Engineer: The target is an acetyltransferase from Desulfosporosinus, possibly one domain of it: MVEICYLEGGQELLEKVAPLWKSLNEHHQNASKHFSRYYNQITFAKRKEEWLKNIESGKMRIDLVHSKGSYEYIGYCVSICNQNIGEVESIFVGDAYRNMGIGRCLMQRALDWMDQQSVKTKRISVAVGNEQVLKFYQGFGFFPRSVMLEQVSEKLSNLE

The starting design is a 76-residue minibinder: SEDDEEVTEADFDALFAAAEAGDQAEADRLFARAARRNDRAKARGDRGAVRFLQRNLRRVIARDPGYRHFEEELFS

The two are predicted to dock like this:
């Protein structure tokens, strides 16, 4: 029997997120048709720096999950609230633990925390190539509002 | 390193070295391996192994509070 345990904290937990975030970043790199080089170049140190800048006037919440007896973290959710906006910055569940309701629980814990912060708007960004997850977020009431497009530098040289 | 081998002082030295080098994945792997060995030693009544493992696990947790959540599991 696998018992799943959840815990939460602030930025002091970021170093426990790092190995799991690297797994997620590799997934994005492999799934991206046009921007795999971007994911290959981004590091957790750079991502952490960006997150910490965003909480100068806000708060960070990290949820971690482990299976009892394994002593390994198998998933996380990083959330930031700044004034009236809450954002799920990153969420991951290890492949072996998918379809066990863990992602739903992590998401619900993040949303409950954002409610406690009294935010007016909740957001999440979804990487292209990971659109299967959109149905998951729809279950929480998230729908696309706009799409950001970025020009591919290497393709531009070939078009001219 | 293999999970079926005994955990020694050198494994804890490797854990601290990995943490100092910023290899958090390796440090976490070695911690989890030692923690699981501690559970097995407790289950078989090996008081010497438990004493050794828990002494070193406490050293690890003292340096990295991110493992603190496991204390009740480890030391109960």
């Amino acid at each position: 029997m696998v018992e799943i345990c959840y815990l939460e904290g602030g930025q002091e937990l970021l170093e426990k997120v790092a190995p799991l975030w690297k797994s997620l970043n590799e997934h994005h790199q492999n799934a991206s048709k046009h921007f795999s080089r971007y994911y290959n170049q981004i590091t957790f140190a750079k991502r952490k720096e960006e997150w910490l800048k965003n909480i100068e006037s806000g708060k960070m919440r990290i949820d971690l999950v482990h299976s009892k007896g394994s002593y390994e973290y198998i998933g996380y959710c990083v959330s930031i609230c700044n004034q009236n906006i809450g954002e799920v910055e990153s969420i991951f569940v290890g492949d072996a633990y998918r379809n066990m309701g863990i992602g739903r629980c992590l998401m619900q814990r993040a949303l409950d925390w954002m409610d406690q912060q009294s935010v007016k708007t909740k957001r999440i960004s979804v990487a292209v190539g990971n659109e299967q997850v959109l149905k998951f977020y729809q279950g929480f009431g998230f729908f696309p509002r706009s799409v950001m497009l970025e020009q591919v530098s290497e393709k531009l040289s070939n078009l001219e | 390193s293999e999970d079926d081998e005994e955990v020694t002082e050198a494994d804890f030295d490797a854990l601290f070295a990995a943490a100092e080098a910023g290899d958090q994945a390796e440090a976490d792997r070695l911690f989890a391996r030692a923690a699981r060995r501690n559970d097995r030693a407790k289950a078989r009544g090996d008081r010497g192994a438990v004493r050794f493992l828990q002494r070193n696990l406490r050293r690890v947790i003292a340096r990295d509070p991110g493992y603190r959540h496991f204390e009740e599991e480890l030391f109960s």

Where do they meet?

Analyst: The site combines the target's helical residues E12, L13, E15, K16 and P19, strand residues L7 and H66, and a loop running from K68 to Y73. The binder faces it with helices 2 and 4 and a loop residue, D64. All structures and outcomes here are computed predictions, not laboratory measurements. Each variant is compared with its parent, the best design up to that point.

Engineer: Binder F31, in helix 2, only grazes target Y71. What does F31→L do?

Analyst: Predicted affinity decreases. Leucine grazes Y71 too, and binder E73 gains a hydrogen bond to target H66, so the contacts don't explain the loss. The phenylalanine may matter to the binder's own packing.

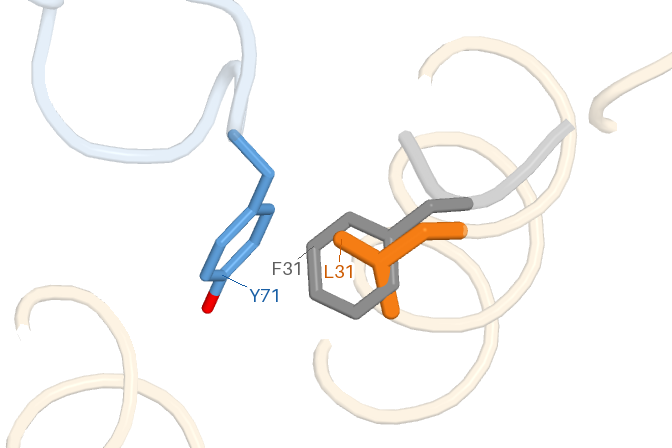
F31→L beside target Y71, with the old side chain gray, the new one orange and target residues blue. Each close-up shows one of several predicted models, with close polar atoms joined by dashes; the text follows the consensus of the predictions, so the two can differ.

Engineer: In helix 4, binder Y67 lies against target K16 and hydrogen-bonds to it. How does Y67→L fare?

Analyst: The modelled interface improves, and this variant becomes the parent. Leucine still packs against K16, though the hydrogen bond goes, as does binder Q24's contact with target P19. A compact aliphatic group may fit the lysine's hydrocarbon stem better than a ring does.

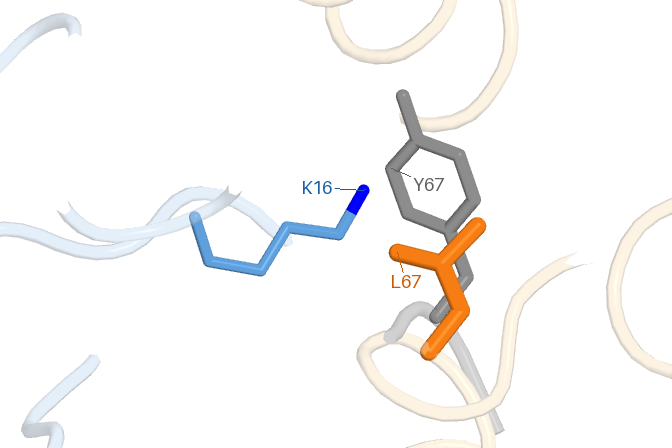
Y67→L with target K16.

Engineer: Binder E73, also in helix 4, touches target K68 and Y71 and hydrogen-bonds to the backbone of G69. What about E73→L?

Analyst: It is predicted to be severely damaging, and the binder can no longer be placed with confidence. Leucine cannot accept a hydrogen bond, so the mutation probably removes a polar anchor on the target loop.

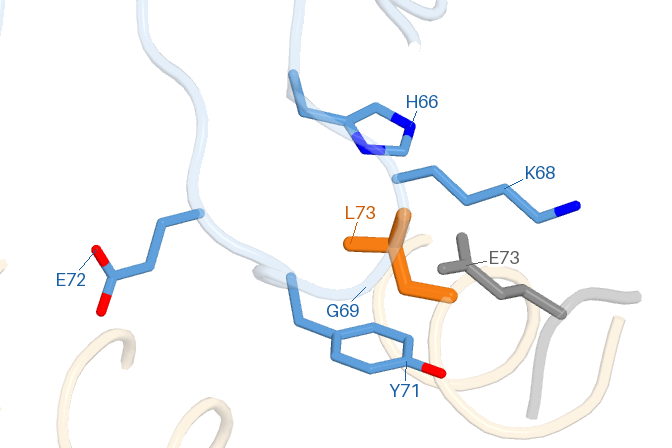
E73→L, laid onto the parent's pose, with target H66, K68, G69, Y71 and E72.

Engineer: Binder F70, in the same helix, nestles against target H66, Y71 and Y73. Is there room for F70→Y?

Analyst: Predicted binding is far weaker, with no reliable docking arrangement. Tyrosine adds only a hydroxyl, which suggests a snug site with no space or no partner for that group.

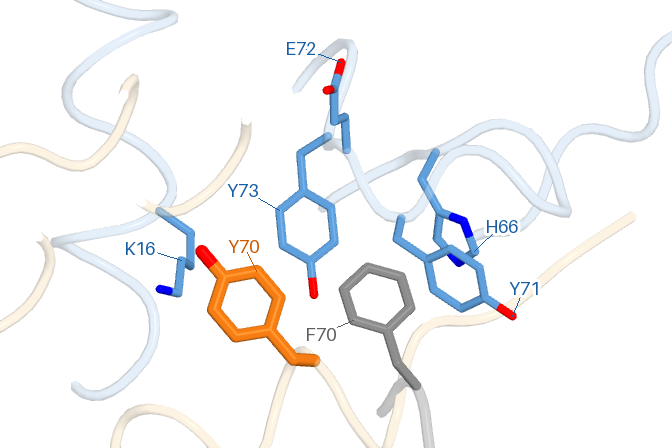
F70→Y, laid onto the parent's pose, with target K16, H66, Y71, E72 and Y73.

Engineer: From helix 2, binder R36 hydrogen-bonds to the backbone of target S70, packs against Y71 and forms a salt bridge with E72. What happens with R36→M?

Analyst: The variant underperforms in silico. Methionine keeps the Y71 packing but makes neither polar interaction. The loss of one or both is the likely cause, and this mutation alone cannot separate them.

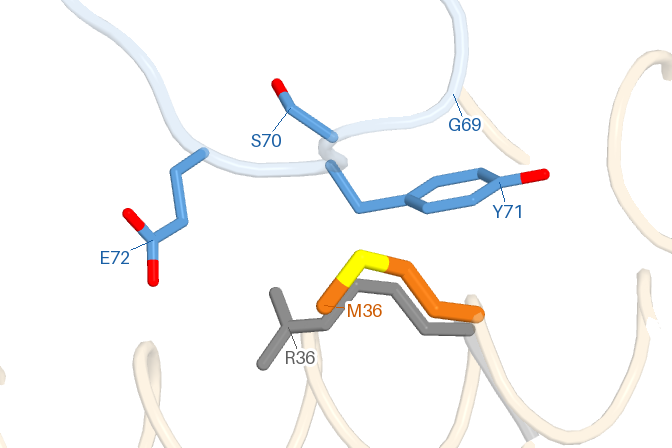
R36→M with target G69, S70, Y71 and E72.

Engineer: Binder D28, in helix 2, rests on target K16 and forms a salt bridge with it. And D28→L?

Analyst: That is predicted to be advantageous, and it joins Y67→L in the parent. Leucine spans target K16, P19 and Y73. Binder H69 now packs against and hydrogen-bonds to target Y73, and binder Q24 reaches E15. Meanwhile, binder A32 leaves target E72, and binder G66 loses its backbone hydrogen bond to Y73. Covering a wider nonpolar patch seems to outweigh the salt bridge.

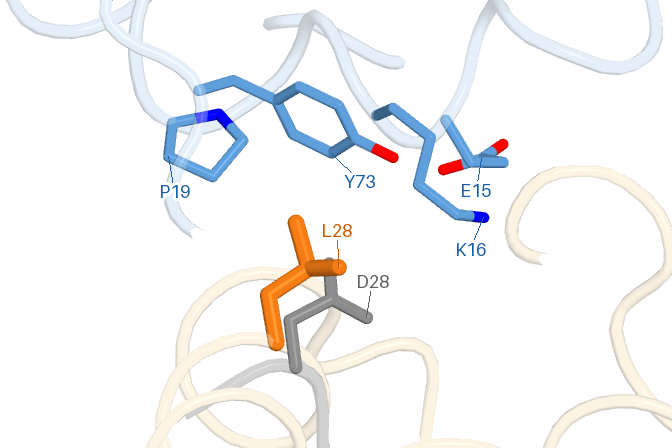
D28→L with target E15, K16, P19 and Y73.

Engineer: With that leucine on target K16, P19 and Y73, what does L28→Y do?

Analyst: The modelled interface deteriorates sharply. Tyrosine packs against K16 and hydrogen-bonds to it, but misses P19 and Y73. The long, flat ring probably cannot settle where the branched leucine does.

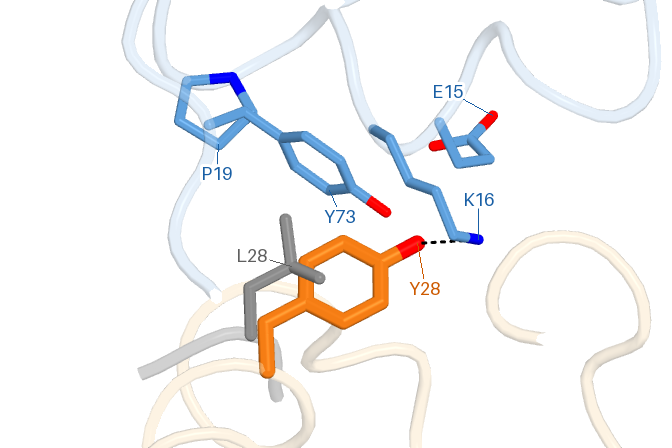
L28→Y with target E15, K16, P19 and Y73.

Engineer: Back at binder F31, with its glancing contact on target Y71, how about F31→I?

Analyst: Predicted affinity decreases steeply, and the binder's position becomes uncertain. Such a faint contact cannot account for that. Like leucine, isoleucine is smaller than phenylalanine, and it also branches next to the backbone, which may further unsettle helix 2.

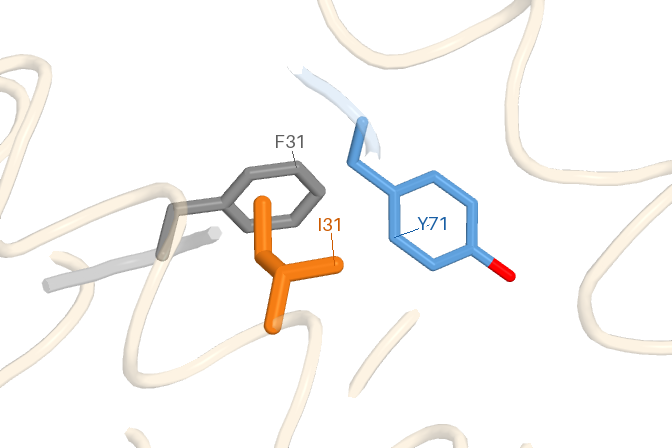
F31→I with target Y71.

Engineer: What if F70→S replaces the binder ring that sits among target H66, Y71 and Y73?

Analyst: The variant underperforms badly in silico, with no trustworthy pose. A small, polar serine would presumably leave the space between those target rings empty.

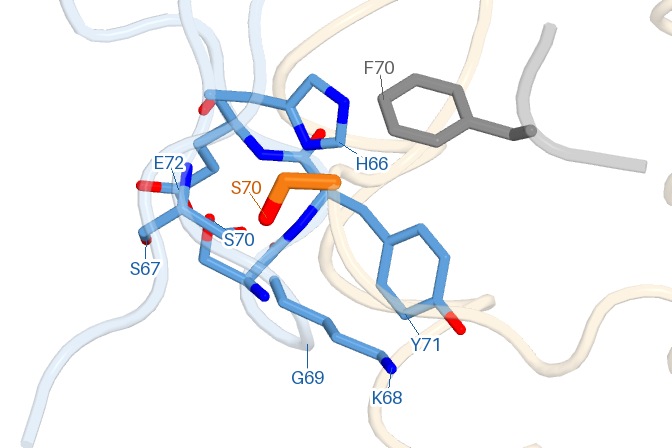
F70→S, laid onto the parent's pose, with the target stretch from H66 to E72.

Engineer: Binder H69, in helix 4, packs against target L7 and Y73 and hydrogen-bonds to Y73. What comes of H69→V?

Analyst: Predicted binding is much weaker. Valine keeps only L7, while binder L28 also loses target Y73 and binder R36 stops packing against S70. There are gains: binder Q24 hydrogen-bonds to target K16, A32 touches E72, and the G66 backbone bonds to Y73 again. They apparently cannot replace the histidine's hold on that tyrosine.

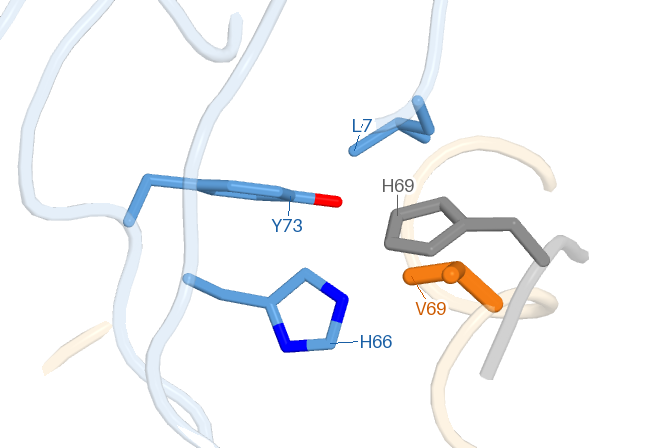
H69→V with target L7, H66 and Y73.

Engineer: And H69→T, which offers a hydroxyl in place of that ring on target L7 and Y73?

Analyst: It is predicted to be highly damaging. Threonine touches both residues but does not hydrogen-bond to Y73, and binder L28 again loses that tyrosine. Hydrogen bonds appear from binder Q24, G66 and E73 to target K16, Y73 and H66, respectively. Both replacements are short and β-branched, so histidine's reach, its hydrogen bond or its better fit to a helix could be what counts.

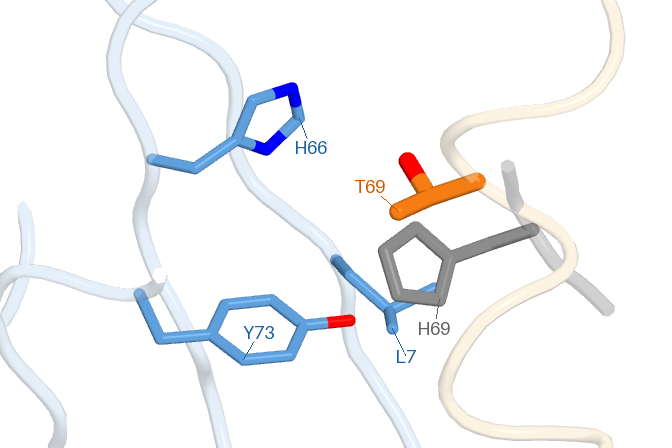
H69→T with target L7, H66 and Y73.

Engineer: In the current parent, binder R36 packs against target S70, bonds to its backbone and pairs with E72. What does R36→Q give?

Analyst: It is predicted to be tolerated, with essentially no change, so the parent keeps arginine. Glutamine retains just the hydrogen bond to the S70 backbone. Since methionine lacks that bond and fares worse, the bond seems to matter more than the salt bridge.

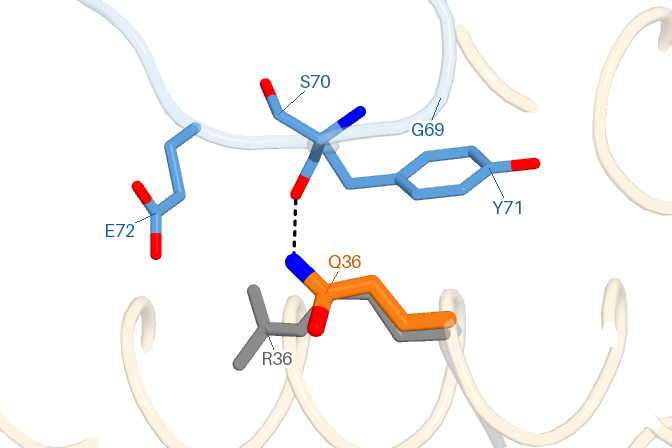
R36→Q with target G69, S70, Y71 and E72.

Engineer: Binder G66, in helix 4, only brushes target E12, L13, K16 and Y73. How does G66→V compare?

Analyst: Predicted affinity increases, and the mutation is carried into the parent. Valine packs against E12, L13 and K16, probably filling space that glycine leaves open. Binder Q24 and E73 gain hydrogen bonds to target K16 and H66, respectively, and binder A32 regains E72, although L28 slips off target P19.

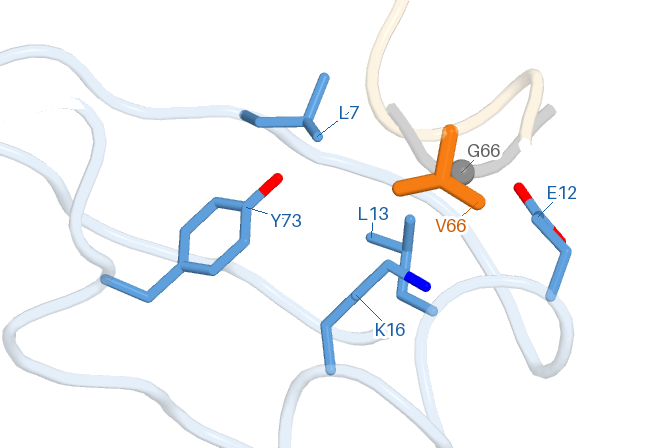
G66→V with target L7, E12, L13, K16 and Y73.

Engineer: Binder F70 still sits against target H66, Y71 and Y73. What is the effect of F70→L?

Analyst: The modelled interface deteriorates drastically, leaving no dependable placement. Hydrophobicity alone seems insufficient. Taken with tyrosine and serine, this suggests that the site needs the size and flat, nonpolar shape of a phenyl ring.

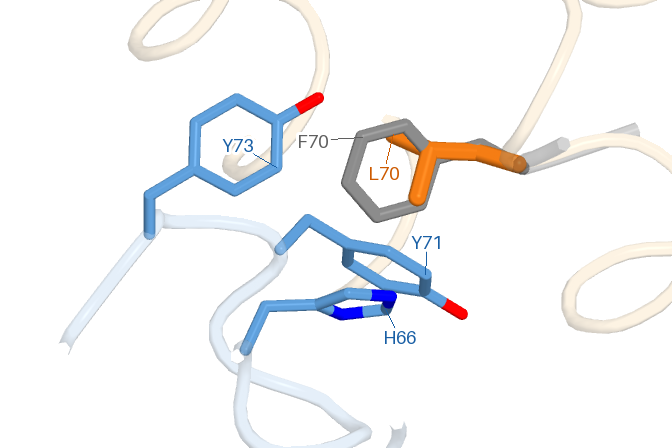
F70→L with target H66, Y71 and Y73.

Engineer: What about F31→M, a flexible side chain where the binder's ring skims target Y71?

Analyst: Predicted binding is far weaker, and no convincing pose emerges. Again the interface contacts offer no explanation. All the replacements here are hydrophobic but non-aromatic, so the ring may brace the binder and hold its contact helices in position.

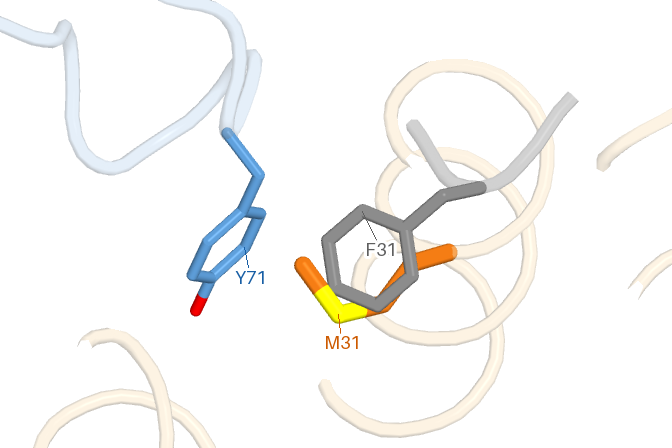
F31→M with target Y71.

Engineer: Binder D64, in the loop before helix 4, forms a salt bridge with target K16. What follows from D64→A?

Analyst: Predicted affinity decreases greatly. Alanine makes no lasting contact with the target. Binder Q24 also loses its hydrogen bond to K16, and binder L28 comes away from target K16 and Y73. The aspartate may hold the lysine where its other partners can reach it.

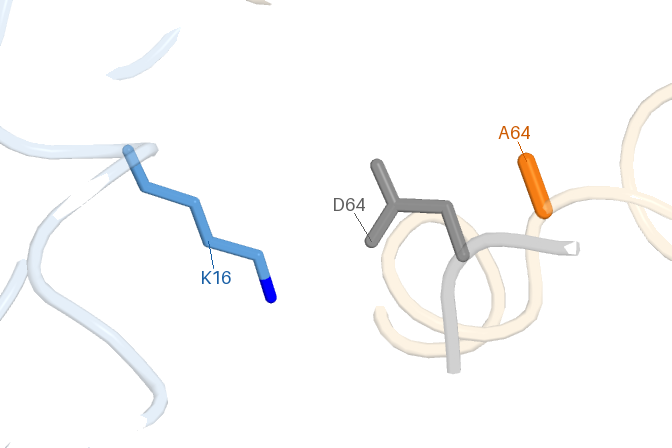
D64→A with target K16.

Engineer: And D64→S, which puts a polar but uncharged group in place of that partner for target K16?

Analyst: This variant also underperforms heavily in silico. Serine finds no stable contact, and the same interactions of binder Q24 and L28 disappear. That points to a need for the carboxylate's charge and reach, which a hydroxyl cannot supply.

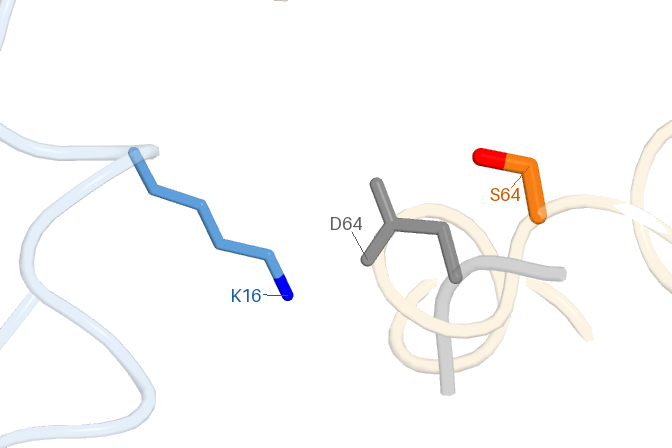
D64→S with target K16.

Engineer: Binder A35, in helix 2, lies against target Y71. What does A35→E do?

Analyst: The mutation is predicted to be very damaging, and where the binder sits becomes unclear. Alanine probably lets the helix lie close to the tyrosine, whereas glutamate would crowd it and push a charge into a tight space.

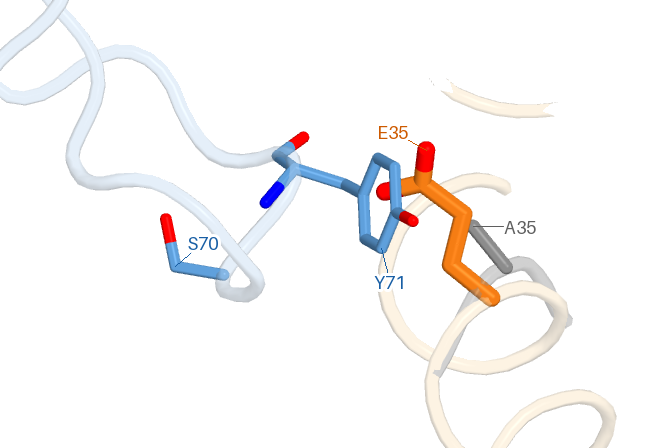
A35→E, laid onto the parent's pose, with target S70 and Y71.

Engineer: Which design comes out best overall?

Analyst: The one carrying D28→L/G66→V/Y67→L. It far outperforms the starting design in silico, and its interface is predicted with confidence. Its sequence is: SEDDEEVTEADFDALFAAAEAGDQAEALRLFARAARRNDRAKARGDRGAVRFLQRNLRRVIARDPVLRHFEEELFS

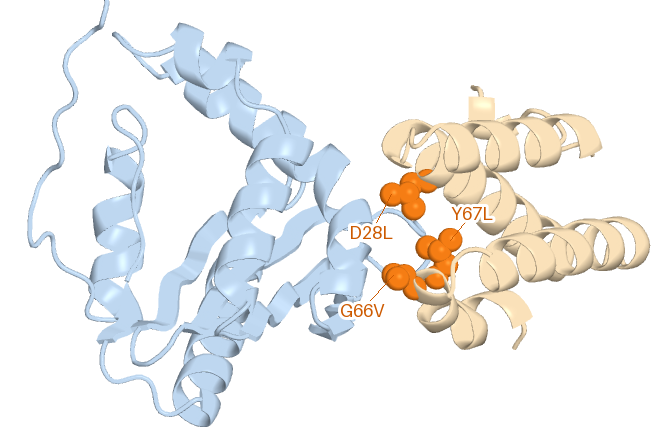
The whole final complex, with the target pale blue, the binder pale orange and the side chains that differ from the start as orange spheres.

Engineer: So what does this target want from a binder?

Analyst: Around target K16, the predictions favor aliphatic packing together with a charged partner. That means leucine at binder positions 28 and 67, valine at 66 reaching target E12 and L13, and aspartate at 64. The salt bridges to this lysine are not equivalent: the one from position 28 can be traded for packing, while the one from 64 appears necessary.

At the target's aromatic residues, they favor a close fit: binder F70 among H66, Y71 and Y73, binder H69 against L7 and Y73, and a small residue like binder A35 against Y71. The target loop's backbone calls for hydrogen-bonding partners, with glutamate at binder position 73 for G69 and arginine or glutamine at 36 for S70. Binder F31 is best kept, although it hardly meets the target.

The predictions argue against tyrosine at binder positions 28 and 70, smaller residues at 70, short β-branched ones at 69, and non-aromatic ones at 31. They also disfavor glutamate at 35, a neutral residue at 64, and nonpolar side chains at 36 and 73, where the target loop offers its backbone for hydrogen bonding.